An arginine on a loop of the target stood out at this site, met by both an aromatic ring and an acidic side chain of the starting nanobody. The target was anaphase-promoting complex subunit 10 from an unclassified Coemansia, possibly a single domain of it. All structures were modelled, and computation rather than measurement decided whether a swap strengthened binding, weakened it or left it alone.

Target sequence: MACSNLPDISSRGHWSASSSKHGYPPTKLIDSNPETFWQSDGQQPHHLSVQFNTRQSIHAIALYLDYEKDESYTPCKLLVFTGTNSRDMQLIRESDITSEPQGWIQLSLSDDLTALQAHFVRIELPLNFENGRDVRVRLAKILGPPPSREIFRNEHILPFTSAEFYTYDSFR

Starting nanobody: QLQLVESGGGLVQAGGSMRLSCAASRNSNDLYMGWHRQAPGKQRELVAKIFFIYPNYADSVKGRFTISRDNTKNTVYLQMNSLKVEDTAVYYCAASFESDEWEYWGQGTQVTVSS

Numbering runs sequentially along each chain, not by an antibody scheme, and residues belong to the binder unless marked as the target's. That arginine, target R87, faced CDR3, as did target R122. CDR1 and CDR2 lay against the strands carrying target L79, F81, L91 and E124, and against the loop carrying target Q44 and P45. Each mutant was made from the best design so far and compared with it.

The first mutant, F97V, replaced a CDR3 phenylalanine that rested against target R87 and hydrogen-bonded through its backbone to target R122. It was a poorer predicted binder than the start, which was retained. The model could not place it reliably, but a short, branched valine probably cannot cover the arginine as a flat ring does.

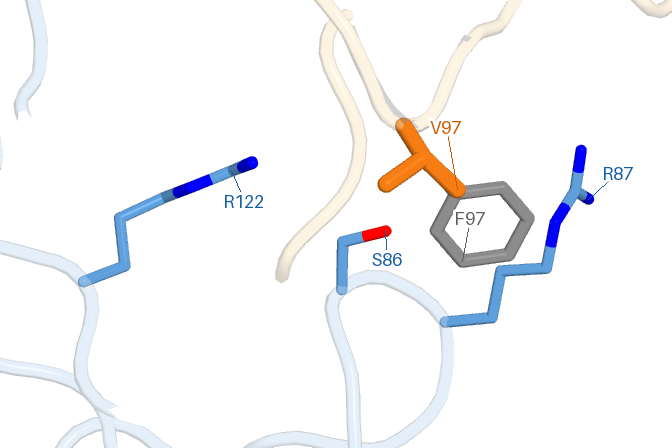
F97V is laid onto the earlier pose near target S86, R87 and R122, with the old side chain gray, the new one orange and target residues blue. Each close-up shows one of several predicted models, with close polar atoms joined by dashes; only those that persist from model to model count as bonds in the text.

Y54F/S99D changed two loops. Y54 in CDR2 hydrogen-bonded to target K77 and lay against target L79, P126 and L127, while S99 in CDR3 only grazed target S18, P45 and H47. The pair gave a poorer predicted binder, with no dependable pose. Losing the tyrosine hydroxyl or adding a charge at the rim could each have been responsible.

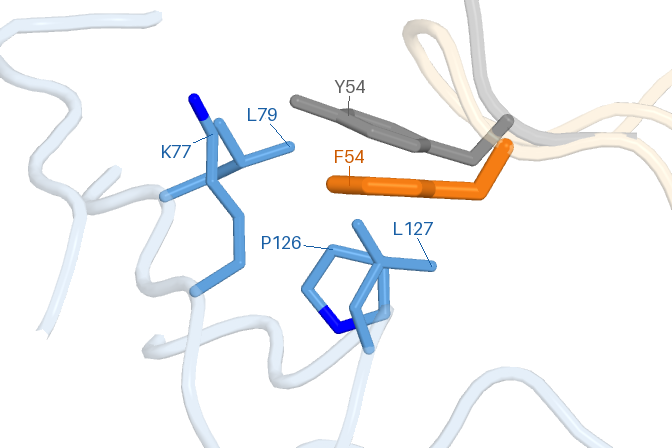
Y54F is superimposed on the earlier pose beside target K77, L79, P126 and L127.

In CDR2, N56D altered an asparagine that touched target Q44 and formed a hydrogen bond with it. This mutant was a poorer predicted binder, and its placement was uncertain. Aspartate has nearly the same shape but is charged and lacks the amide's hydrogen-bond donor, and either difference may have suited this loop badly.

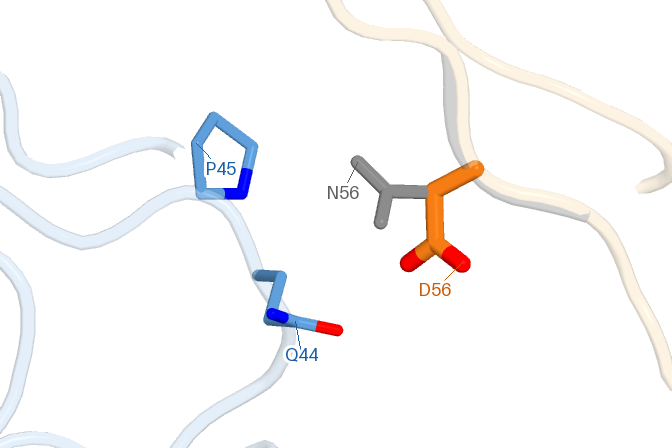
N56D is overlaid on the earlier pose next to target Q44 and P45.

I53R put a long, basic side chain at a CDR2 position where isoleucine had no consistent contact with the target. The result was a far better predicted binder, and it became the best design so far. R53 formed a salt bridge with target E94. The gain most likely came from giving an idle position the reach and charge to pair with that acid.

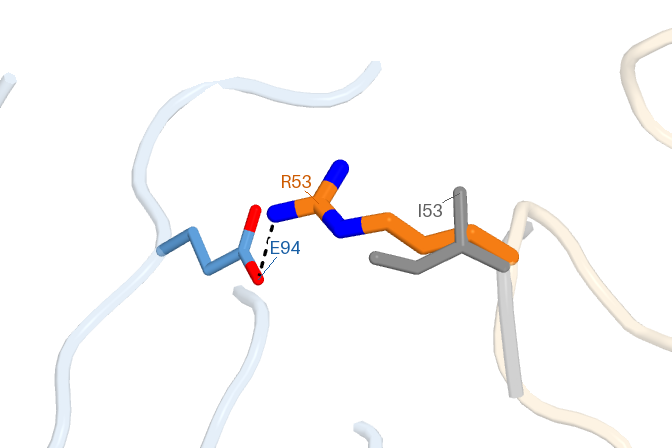
I53R is shown with target E94.

With R53 in place, F52L/E98G shortened two side chains. F52 in CDR2 sat against target F81 and L91, and E98 in CDR3 made a salt bridge with target R122 and a hydrogen bond to target S86. This was a far poorer predicted binder, for which no trustworthy pose emerged. Glycine cannot make the salt bridge and may loosen the loop, while leucine offers less hydrophobic surface, but neither swap was tested alone.

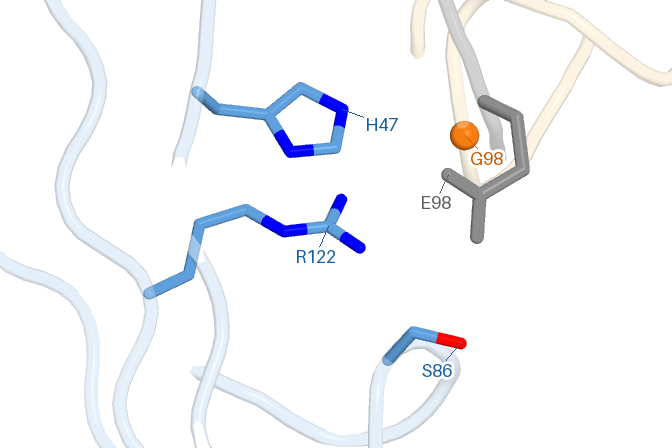
E98G is shown among target H47, S86 and R122.

E103D removed one methylene from the CDR3 glutamate that formed a salt bridge with target R87. The swap produced a poorer predicted binder. D103 only brushed the arginine, which suggests that the negative charge needed glutamate's length to reach its partner.

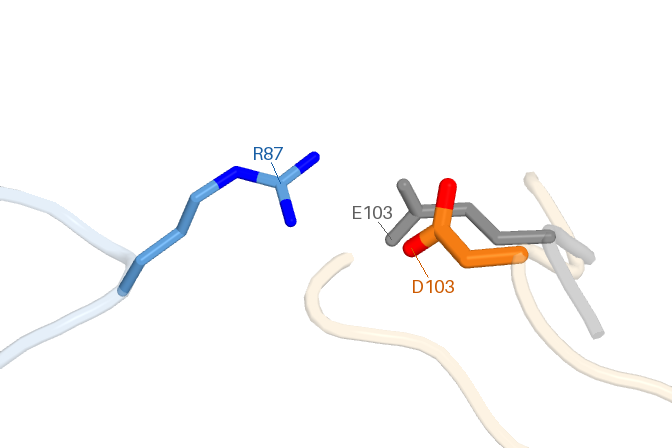
E103D appears beside target R87.

N56S placed a smaller polar residue where asparagine touched and hydrogen-bonded to target Q44. As a predicted binder it was about equal to the best design so far, so N56 stayed. Serine contacted target Q43 and Q44 and bonded to the backbone of the latter. Elsewhere, K49 gained a hydrogen bond to the backbone of target Q43, and Y32 settled against target E124. The new contacts apparently offset whatever the asparagine had supplied.

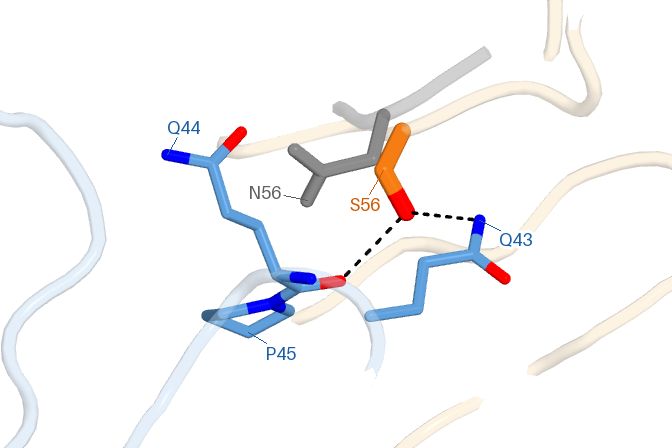
N56S is shown with target Q43, Q44 and P45.

Y54L exchanged a tyrosine that now lay across target K77, L79, P126 and L127 and hydrogen-bonded to target E94. A far poorer predicted binder resulted, and the model found no convincing way to seat it. Leucine has neither the broad ring nor the hydroxyl, so it probably could not serve a patch that mixes hydrophobic and charged residues.

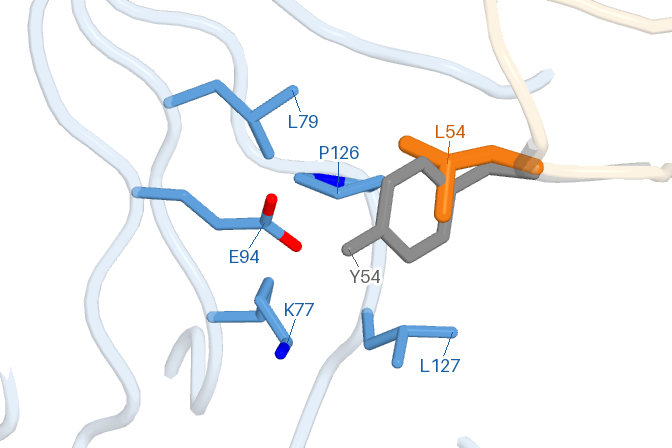
Y54L is laid onto the earlier pose among target K77, L79, E94, P126 and L127.

D30T/F97Y combined a swap in CDR1, where D30 had no lasting target contact, with one at the ring resting on target R87. Together they made a better predicted binder, and both were carried forward. Y97 stayed against the arginine and showed the backbone hydrogen bond to target R122 that F97 had made in the starting design. T30 lightly touched target F81 and M89. Removing a charge near those hydrophobic residues may have helped, as may the more polar ring, but the credit could not be divided.

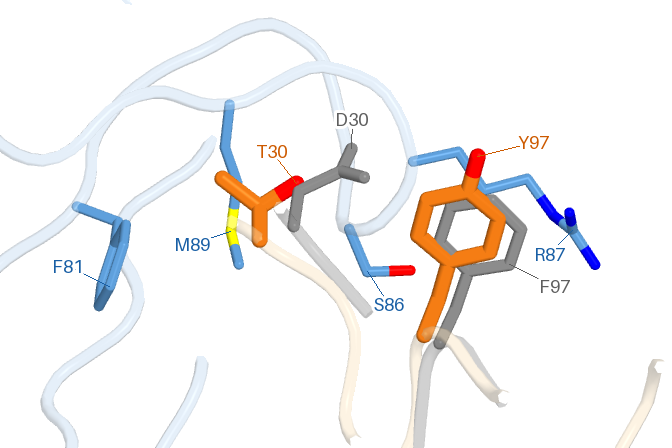
D30T/F97Y is shown with target F81, S86, R87 and M89.

E103Y set an aromatic ring in place of the glutamate paired with target R87. The mutant came out a poorer predicted binder, and its tyrosine made only glancing contact with the arginine. As with aspartate at this position, the lost salt bridge was the likely cost.

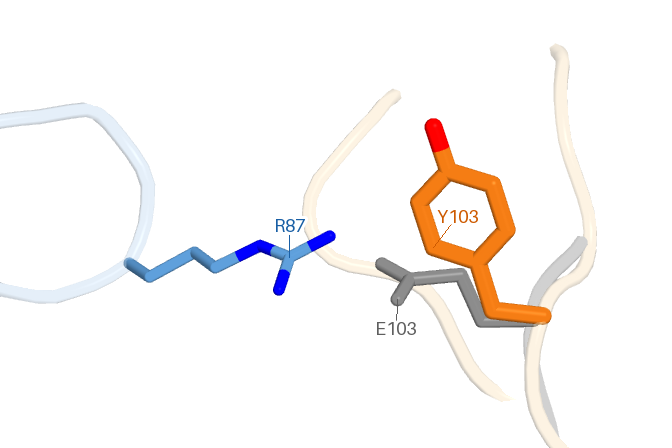
E103Y appears next to target R87.

F51L changed a CDR2 phenylalanine that pressed against target F81 and E124. It was a better predicted binder and took over as the best design so far. L51 kept only the contact with target E124, and N56 lost its hydrogen bond to target Q44. However, T30 now rested on target F81, and both F52 and Y54 closed against target E94. The smaller side chain may have let the surrounding loops fit more snugly.

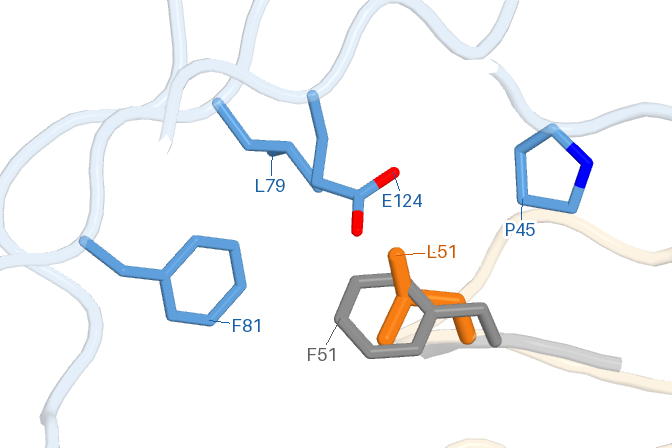
F51L is shown among target P45, L79, F81 and E124.

Y97M substituted a flexible chain for the tyrosine that lay against target R87 and bonded through its backbone to target R122. This made a far poorer predicted binder. Methionine still touched target R87, but the backbone bond disappeared, along with the contacts of T30 with target F81 and F52 with target E94. L31 and F52 met target F81 instead, and L51 reached target L79. Such scattered changes suggest that the ring had helped set the position of the whole nanobody.

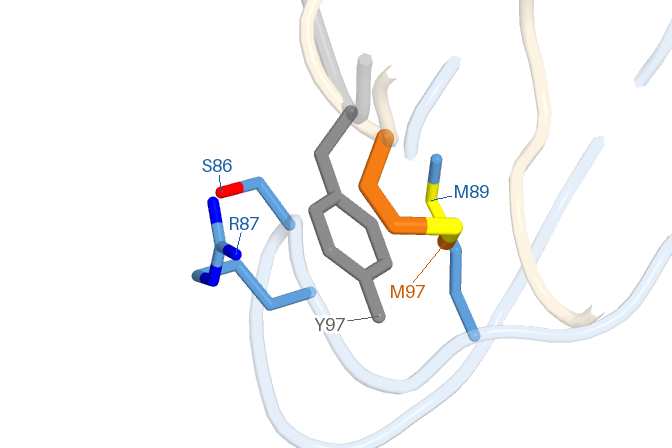
Y97M is shown with target S86, R87 and M89.

Y97H replaced the same tyrosine, with its contacts to target R87 and R122, by a smaller ring. The histidine mutant was a poorer predicted binder than the best design so far. It remained against target R87 but lacked the backbone bond to target R122, and T30 no longer rested on target F81. Taken with valine and methionine, this pointed to a preference for a six-membered aromatic ring.

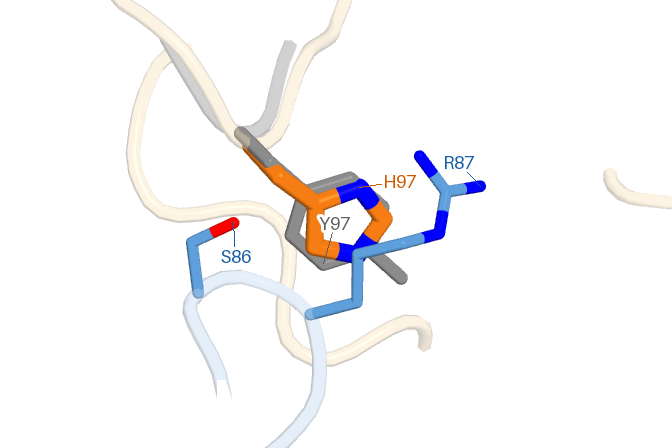
Y97H appears beside target S86 and R87.

L51R introduced a positive charge where leucine leaned on target E124. The outcome was a far poorer predicted binder, even though R51 formed a salt bridge with that glutamate. F52 regained target F81 and N56 its bond to target Q44, but the packing gained with F51L was lost, and framework K62 came near the like charge of target R133. Arginine, bulky like the original phenylalanine, probably disturbed the fit, and its charge may have been costly so near hydrophobic residues.

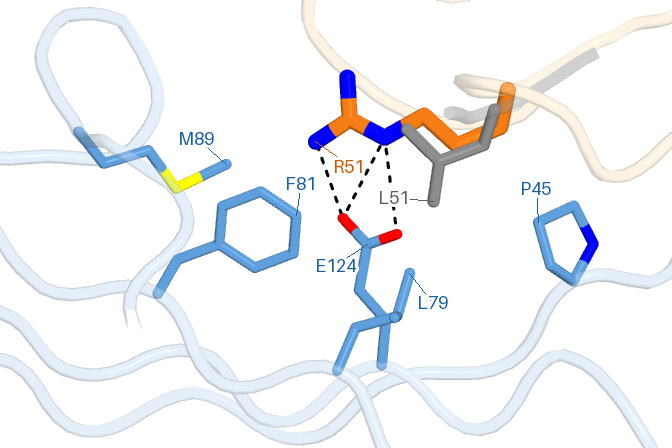
L51R is shown among target P45, L79, F81, M89 and E124.

In N56S/S96A, the outgoing asparagine touched target Q44 without a hydrogen bond, and S96 in CDR3 had no regular target contact. The double mutant was a poorer predicted binder. S56 bonded to the backbone of target Q44, L51 gained contact with target P45, and A96 found no stable partner. These contacts did not explain the decline. N56S had been neutral earlier, which casts some suspicion on S96A, although the surrounding design had since changed.

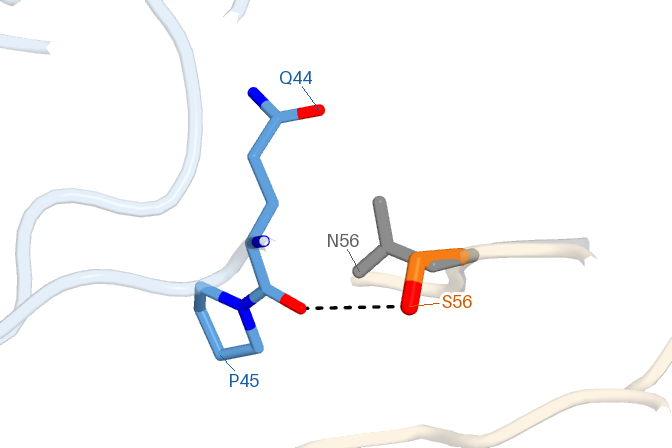
N56S is shown next to target Q44 and P45.

Y32E/K49N altered two residues facing the same target loop. Y32 in CDR1 lay on target P45 and hydrogen-bonded to target E124, while K49 in CDR2 bonded to the backbone of target Q44. The combination was a far poorer predicted binder and could not be positioned with any certainty. Glutamate would remove the ring and bring like charge near target E124, and asparagine may be too short to replace lysine. Their separate effects remained unknown.

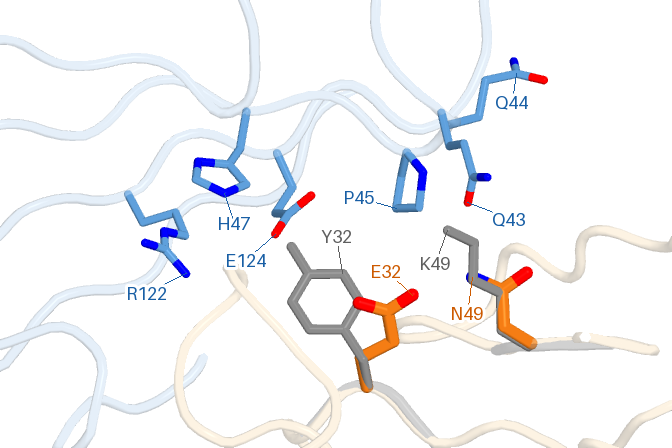
Y32E/K49N is overlaid on the earlier pose with target Q43, Q44, P45, H47, R122 and E124.

The best design overall carried D30T/F51L/I53R/F97Y. It was a far better predicted binder than the start, and its interface was modelled with confidence.

Final nanobody: QLQLVESGGGLVQAGGSMRLSCAASRNSNTLYMGWHRQAPGKQRELVAKILFRYPNYADSVKGRFTISRDNTKNTVYLQMNSLKVEDTAVYYCAASYESDEWEYWGQGTQVTVSS

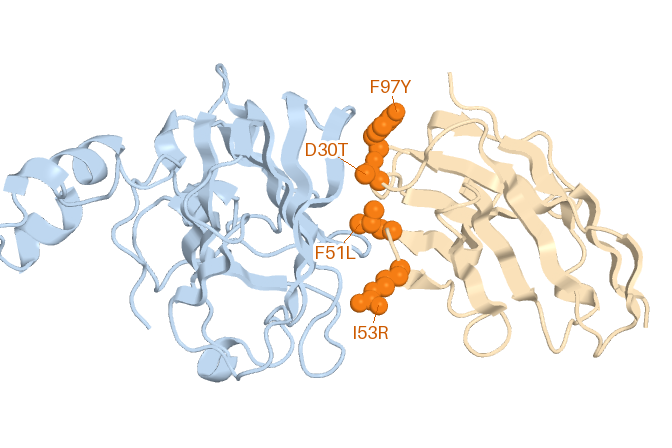
The final complex is shown with the target pale blue, the binder pale orange and the side chains that differ from the start as orange spheres.

The predictions favored a binder that paired long charged side chains with three target residues: R53 with target E94, E103 with target R87 and E98 with target R122, although E98 was only changed alongside another swap. They also favored large aromatic rings, with Y97 against target R87 and Y54 across target K77, L79, P126 and L127. Position 51 did best with a moderately sized hydrophobic residue, leucine. Support for T30 on target F81, F52 on target L79 and L91, and Y32 and K49 along the target loop at Q44 and P45 came only from contacts and paired swaps. Position 56 accepted neutral asparagine or, in one setting, serine.

The computed outcomes argued against an acid at 56, against giving up tyrosine at 54, against smaller or nonaromatic residues at 97, and against shortening or neutralizing the glutamate at 103. They also disfavored arginine at 51, where a new salt bridge came with a loss of packing elsewhere in the interface.